The target is the ASCH domain-containing protein from Lyngbya, possibly one domain of it.

Target sequence: MVALSFSVFKQKLLSGEKTQTVRTPRKSPIKVGCKLQIYWKQRSPTQSQKLFDAECTKIQSILIDSQQRVYLDNTILSAEEVEHFSQLDGFDNSEDFFDYLGEFEGVVIHWKRLAELRK

Starting antibody Fv, VH then VL, each numbered sequentially from its first residue: VH: EVKLVESGGGLVQPGGSLTLSCATSGFTFSRNRMYWVRQTPEKRLEWVAYITSAGDSKYYSDAVKGRFTISRDNAKNTLFLQMSRLKSEDTAVYYCARLGYSIRAYWGQGTSVTVSS VL: DVVMTQTPLSLPVSLGDQASISCRSSQSLLADAGINLLHWYLQKPGQSPKLLIYKASNRASGVPDRFSGSGSGTDFTLKISRVEAEDLGVYFCSQFNYDDPPTFGGGTKLEIK

Backbone model:
Amino acid sequence: MVALSFSVFKQKLLSGEKTQTVRTPRKSPIKVGCKLQIYWKQRSPTQSQKLFDAECTKIQSILIDSQQRVYLDNTILSAEEVEHFSQLDGFDNSEDFFDYLGEFEGVVIHWKRLAELRK
Amino acid sequence: EVKLVESGGGLVQPGGSLTLSCATSGFTFSRNRMYWVRQTPEKRLEWVAYITSAGDSKYYSDAVKGRFTISRDNAKNTLFLQMSRLKSEDTAVYYCARLGYSIRAYWGQGTSVTVSS
Amino acid sequence: DVVMTQTPLSLPVSLGDQASISCRSSQSLLADAGINLLHWYLQKPGQSPKLLIYKASNRASGVPDRFSGSGSGTDFTLKISRVEAEDLGVYFCSQFNYDDPPTFGGGTKLEIK
Repeated sequence: MVALSFSVFKQKLLSGEKTQTVRTPRKSPIKVGCKLQIYWKQRSPTQSQKLFDAECTKIQSILIDSQQRVYLDNTILSAEEVEHFSQLDGFDNSEDFFDYLGEFEGVVIHWKRLAELRK
Repeated sequence: EVKLVESGGGLVQPGGSLTLSCATSGFTFSRNRMYWVRQTPEKRLEWVAYITSAGDSKYYSDAVKGRFTISRDNAKNTLFLQMSRLKSEDTAVYYCARLGYSIRAYWGQGTSVTVSS
Repeated sequence: DVVMTQTPLSLPVSLGDQASISCRSSQSLLADAGINLLHWYLQKPGQSPKLLIYKASNRASGVPDRFSGSGSGTDFTLKISRVEAEDLGVYFCSQFNYDDPPTFGGGTKLEIK
């Protein structure tokens, strides 16, 4: 069970609009099937809150270059695909996504929320 | 080139009303959250209100809640601030702004509102 | 709301001096992907605020290298290595996070002794 802490897009995490996150690589990489504890500001003594449990469904490499080209697993995304990817990451638009990350190299962690598996 | 141009400021008596507008160009207005920020005579900057890109959610500082209304016309690329029941502490330069995580932040030139008897 | 505390409020200098301005936040501004959501603005007399430093340490376009920003989390510093006349004005630190209202430090007036 791995804790994954967030400090942006709390409401979109809770609504299910945000189902992925872009991160620098961990020393101990998250693998598909790994159980995740989704935390809001985990290390905050006053604001820390567990939001839900999840399971990692996909891991991709990501590269964003100086010309705002986005590569997932070495495959370039179209402008439309970047817009959709940005929204799944919680941004209103791709311009804000690029403004936040800039040039970047790392991983994309995808999940499904486990609480939705209730009978 | 991004432009944000505020207008509608002026001198108004306490209890009065005023509507500010902000004409925008050089970016896709309808895809951007927009803000009003004011600067007091003491030069302090205070967030006033913001509105989501579609206009479906509006947020206000406690100082103006219930008295001010933010709105937008995405067809005309225009942001508005309807101010009512104005107080002397509302005296400020009002800026229209697109805020962002880094270089996308842009501020207009501001429009001056003076609330005085 | 995230409270931004800026010191000093007034900073008298001689031209050529080094200047240092502190900004502290009530919450960590270190966000996902290792990004500090702290910005510095300069407002010259008669002008609107202009972006100077973004993400704690990055100079905006056209900003001279005598300006540098540093810090992470809750404590941030803006330094001017050698103050020039065009640097005079009011400096503001600011935070922007999508989920919160933007908030600003109280301002630091950089002025001639």

Every structure here, and every effect described, is computed by scoring predicted structures at the binding interface; nothing has been measured.

What happens if the aspartate at position 32 of VL, in CDR-L1, becomes a tyrosine: D32Y? The candidate performs about the same as the parent sequence in silico, so the parent stays. D32 forms a salt bridge with target R23, and its side chain and backbone both hydrogen-bond to target S7. Y32 gives those up, packs across target V8, F9, V22, R23 and Y100, and hydrogen-bonds to target D89. Broad aromatic packing probably makes up for the lost charge and polar contacts.

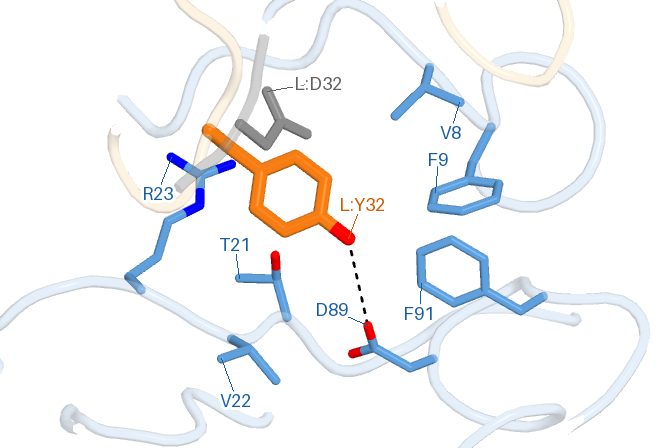
VL D32Y beside target V8, F9, V22, R23 and D89, with the old side chain in gray, the new one in orange and the target's residues in blue. Each close-up shows one of several predicted models, with close polar atoms joined by dashes; some don't hold up in repeat predictions, and the text doesn't count them.

Now turn to CDR-H3 of VH, where R104 faces an acidic stretch of the target. What does R104Y do? It underperforms the parent sequence in silico and is set aside. The arginine has salt bridges with target E95 and D96 and packs on E95 and D99. The tyrosine has none of these, only a hydrogen bond to target Q68. Losing a positive charge among acids is an obvious suspect, but one substitution cannot prove it.

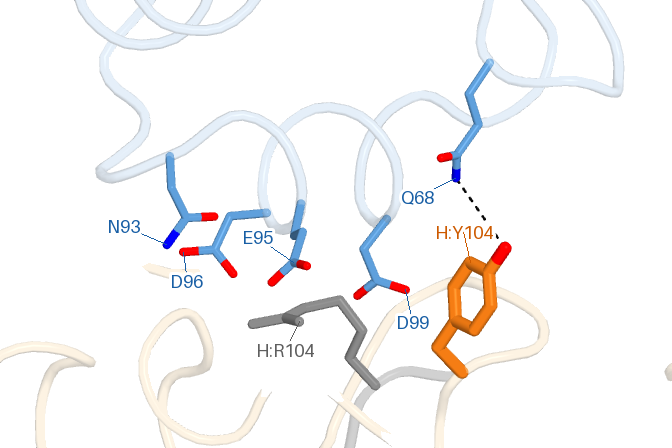
VH R104Y beside target Q68, E95, D96 and D99.

Suppose the same arginine becomes histidine, while a leucine in CDR-L1 of VL becomes tyrosine: VH R104H + VL L30Y? Predicted affinity is essentially unchanged, and the parent sequence remains. H104 only grazes target D99, and Y30 finds no lasting contact. So both salt bridges of R104 vanish here too, without the penalty seen for tyrosine, and lost charge alone cannot explain that earlier result. Meanwhile VH R31 gains a salt bridge with target E95, which may compensate. Because the mutations come as a pair, neither effect can be read separately.

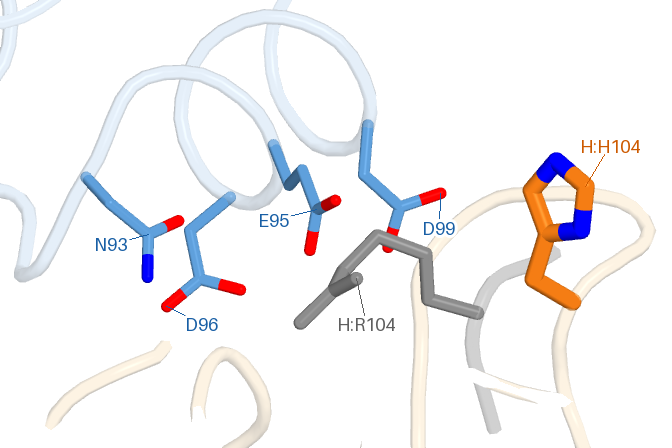
VH R104H beside target N93, E95, D96 and D99.

What if the lysine in CDR-L2 of VL is replaced by proline, K55P? Predicted affinity is lower, and the mutation is not kept. The side chain of K55 hydrogen-bonds to the backbone of target D99 and Y100 and packs on the Y100 ring. P55 manages little more than a touch on D99. The likely reason is simple: proline's short, nonpolar side chain cannot replace lysine's long, polar one.

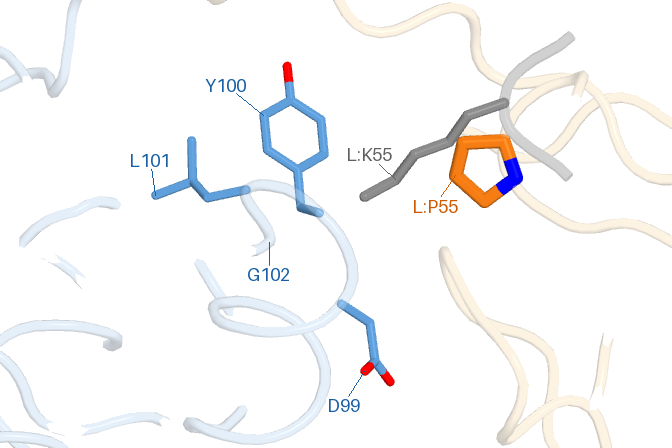
VL K55P beside target D99, Y100, L101 and G102.

Back in CDR-H3, what follows from putting a glutamate in place of isoleucine, VH I103E? This candidate outperforms the parent sequence in silico and becomes the new parent. Yet the contacts do not say why. I103 offers only a backbone hydrogen bond to target D99, and E103 has no steady contact at all. Elsewhere, VH R31 now packs on target N93 and E95 and forms a salt bridge with E95, but similar gains accompanied candidates that were no better than their parent. A negative charge near target acids would not be an obvious choice, so this result is best taken as an unexplained prediction.

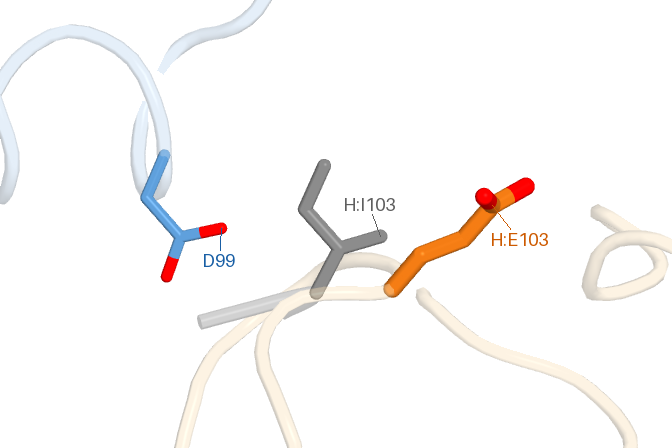
VH I103E beside target D99.

With E103 in place, what does D100Y do in CDR-L3 of VL? It underperforms the parent sequence in silico, and D100 is retained. The aspartate pairs with target K41 in a salt bridge. The tyrosine still reaches K41, packing on it and hydrogen-bonding to it, but carries no negative charge to balance the lysine's positive one. That is a plausible reason for the drop, although VH R31 also loses its contacts with target E95.

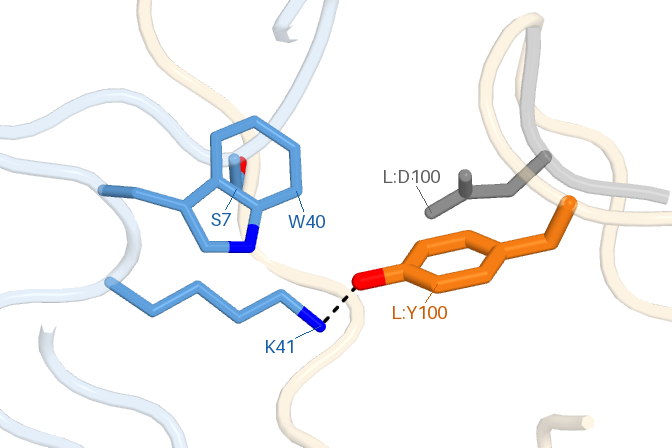
VL D100Y beside target S7, W40 and K41.

Next, a pair that spans both chains: what do VH Y101P in CDR-H3 and VL G34D in CDR-L1 do together, as VH Y101P + VL G34D? Predicted affinity is higher, and both mutations are carried forward. P101 still packs on target D99 and Y100, though the backbone hydrogen bond to D99 is gone. D34, where glycine had no steady contact, hydrogen-bonds to target T24 and packs on it. Around them, VH R98 gains salt bridges with target D96 and D99, while VH R33 loses one with D92. The new polar contact at T24 may help, but the pair was never split, so neither mutation earns the credit alone.

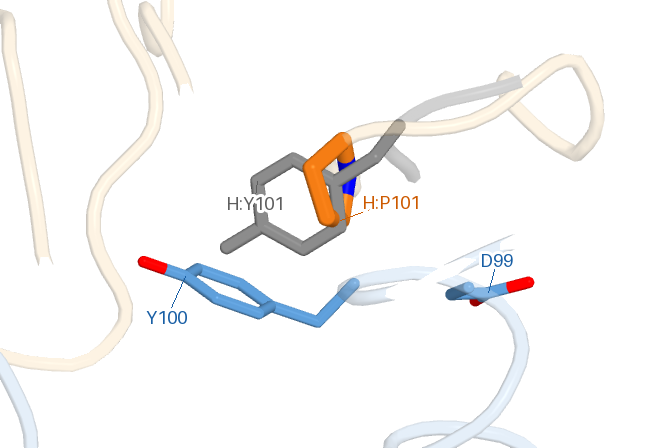
VH Y101P beside target D99 and Y100.

Beside that new aspartate sits a small alanine. What if it becomes large and aromatic, VL A33Y? The candidate falls far below the parent sequence in silico and is dropped. A33 packs only on target F104, whereas Y33 packs on V22, R23, Y100, L101 and F104. More contact, then, but a much poorer prediction. The neighbors suffer: VL D34 no longer packs on target T24, VL D32 loses its backbone hydrogen bond to Y100, and VL Q27 loses its hydrogen bond to K41. The bulky ring probably disturbs a loop that fits better around a small residue.

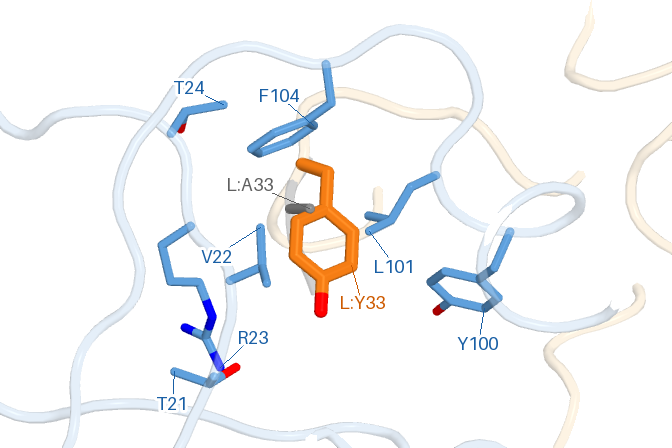
VL A33Y beside target V22, R23, Y100, L101 and F104.

How does the light chain fare when two polar residues turn greasy at once, VL D34L + VL Y98L? Very badly: predicted affinity is far lower, and the parent sequence stands. L34 still packs on target T24 but cannot hydrogen-bond to it. In CDR-L3, L98 keeps its packing on target F9, F91 and D96, yet loses V8 and the hydrogen bond that Y98's side chain makes to the backbone of D96. Loss of polar groups is a reasonable suspect, but the two mutations cannot be ranked against each other.

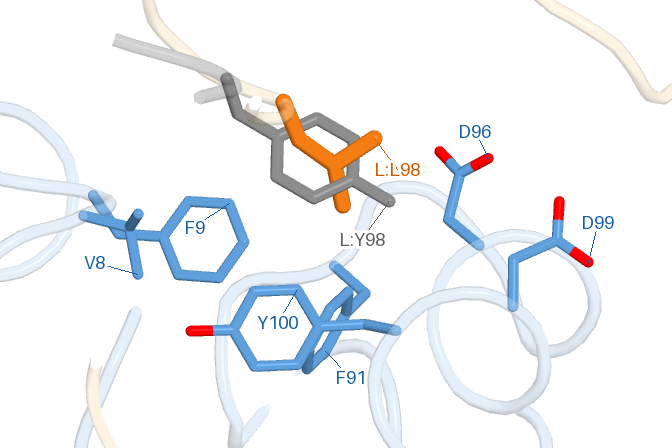
VL Y98L beside target V8, F9, F91, D96, D99 and Y100.

What does histidine do at VH position 104 on its own, R104H, in this newer background? It makes no real difference in silico, and the arginine stays. In this parent, R104 has salt bridges with target E95 and D99; H104 barely meets D99. VH R31 picks up a hydrogen bond to target S94, while VH R98 loses its salt bridge with D96. The contacts look poorer, yet the prediction holds steady, and they do not explain why.

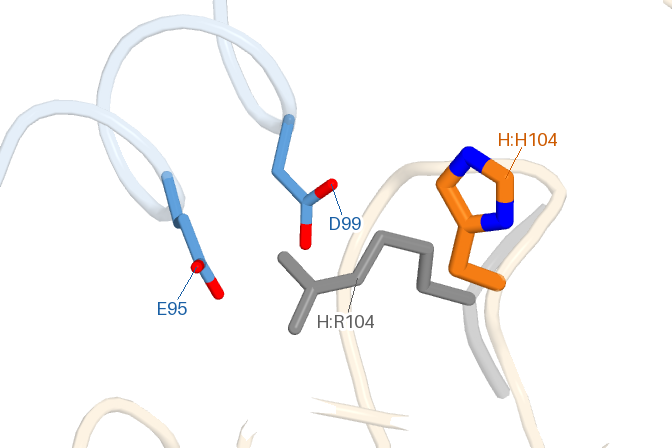
VH R104H beside target E95 and D99.

Could an idle position be put to work? In CDR-H2 of VH, S53 has no steady target contact, so what does S53Y bring? Predicted affinity stays about level, and the parent sequence is unchanged. Y53 does pack on target D92. An aromatic ring against a single charged residue is probably a modest gain at most.

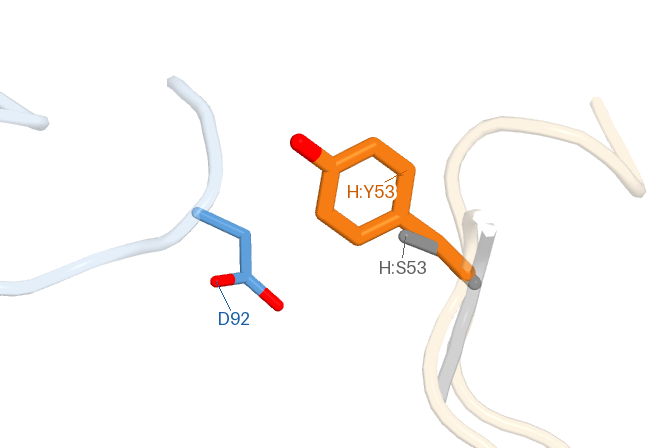
VH S53Y beside target D92.

In CDR-H1 of VH, N32 hydrogen-bonds to target E95. What if its side chain is removed altogether, N32G? The candidate is neither clearly better nor worse than the parent sequence in silico, which is kept. G32 has no steady contact, but nearby VH T28 now hydrogen-bonds to the same glutamate. That replacement probably softens the loss.

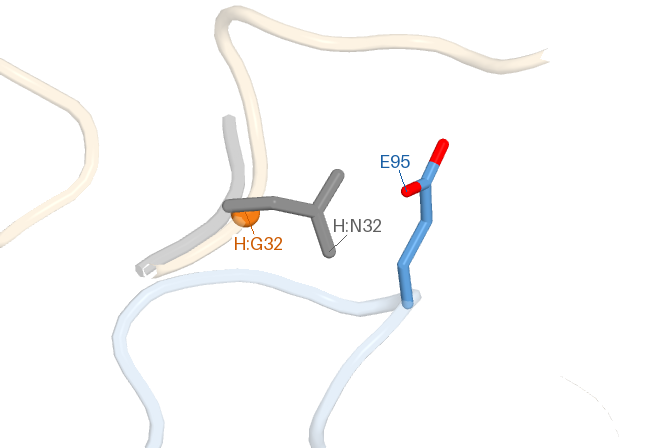
VH N32G beside target E95.

What if serine replaces a charged residue in each chain, VH R104S + VL D99S? The candidate underperforms the parent sequence in silico and is rejected. S104 loses all steady contact with the target. In CDR-L3, S99 keeps a hydrogen bond to the backbone of target F9, but loses the one to the backbone of K10 and the packing on V8, F9 and W40. Serine is smaller and uncharged, so weaker contact at both sites is expected; how much each contributes is unknown.

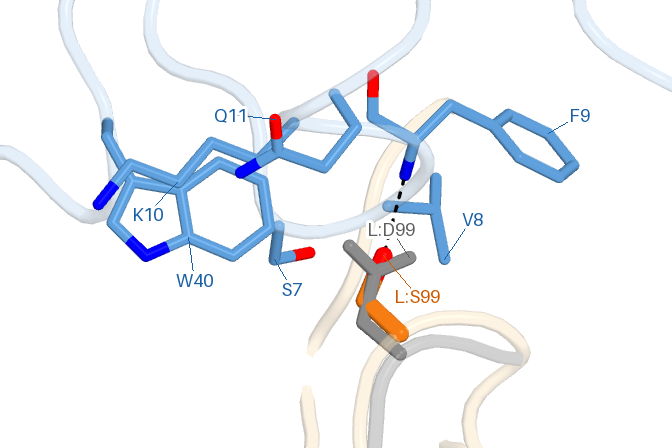
VL D99S beside target V8, F9, K10 and W40.

Return to the alanine in CDR-L1: would a smaller, polar replacement than tyrosine suit it, VL A33N? Predicted affinity is lower, though the fall is less severe than with tyrosine, and alanine remains. N33 gains hydrogen bonds to the backbone of target V22 and T24 and packs on R23, T24 and F104. But VL D34 loses both its hydrogen bond to T24 and its packing there, and VL D32 no longer packs on F6. As with tyrosine, the larger side chain probably gains its contacts at its neighbors' expense.

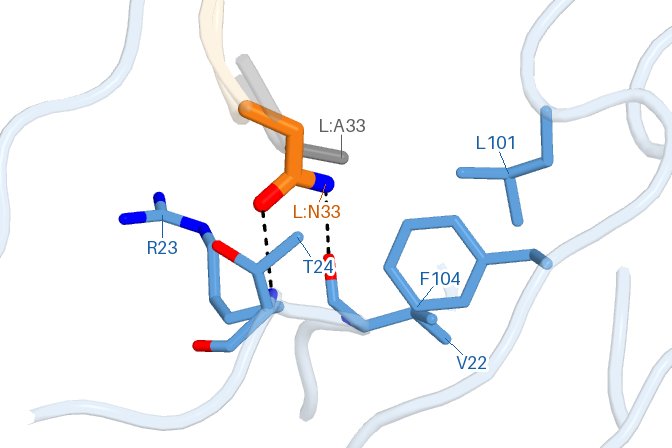
VL A33N beside target V22, R23, T24, L101 and F104.

And if VH N32 becomes a small polar residue instead of glycine, N32S? Again the prediction barely moves, and the parent sequence is retained. S32 has no steady contact, while VH T28 hydrogen-bonds to target E95 and packs on it. As with glycine, the neighbor seems to cover for the missing asparagine.

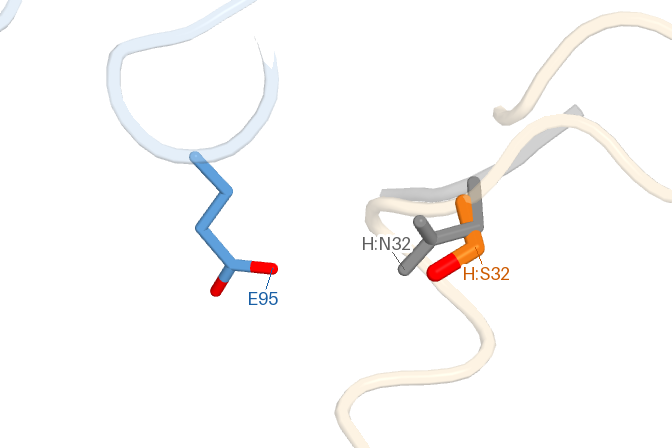
VH N32S beside target E95.

So which sequence stands at the end? The best design carries VH Y101P, VH I103E and VL G34D, and its predicted affinity is far higher than the starting design's.

Final design, VH then VL: VH: EVKLVESGGGLVQPGGSLTLSCATSGFTFSRNRMYWVRQTPEKRLEWVAYITSAGDSKYYSDAVKGRFTISRDNAKNTLFLQMSRLKSEDTAVYYCARLGPSERAYWGQGTSVTVSS VL: DVVMTQTPLSLPVSLGDQASISCRSSQSLLADADINLLHWYLQKPGQSPKLLIYKASNRASGVPDRFSGSGSGTDFTLKISRVEAEDLGVYFCSQFNYDDPPTFGGGTKLEIK

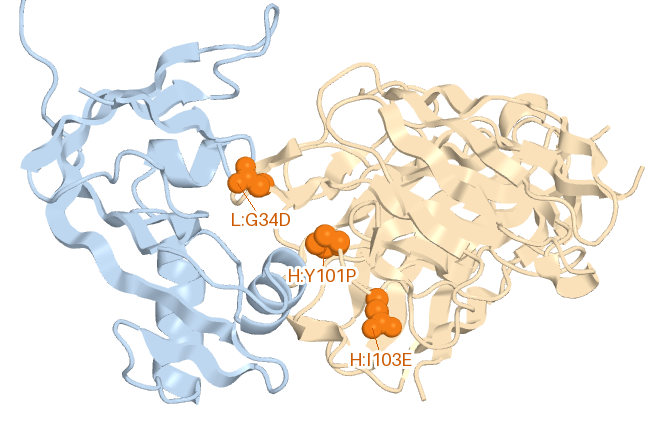
The whole final complex, with the target in pale blue, the binder in pale orange and the changed side chains (VH P101, VH E103 and VL D34) as orange spheres.

What, then, does this target want from a binder? On the heavy chain, the predictions favor positive side chains facing the target's acids: in the final model, VH R31, R98 and R104 form salt bridges among E83, E95, D96 and D99. Only R104 was tested, and there histidine is tolerated, tyrosine is worse, and serine is unresolved because it came with another mutation. Glutamate is favored at VH 103 for reasons the contacts do not show. VH 32 and 53 tolerate change.

On the light chain, the predictions favor keeping a long, polar lysine at VL 55 for the backbone of target D99 and Y100, and a negative charge at VL 100 opposite K41. VL 33 should stay small, since both larger residues tried there do worse despite touching more of the target. VL 32 accepts either aspartate or tyrosine. Polar side chains look sensible at VL 34, 98 and 99, but more tentatively, because those positions changed only alongside others. Above all, avoid judging a mutation by its own new contacts: what its neighbors lose can matter as much.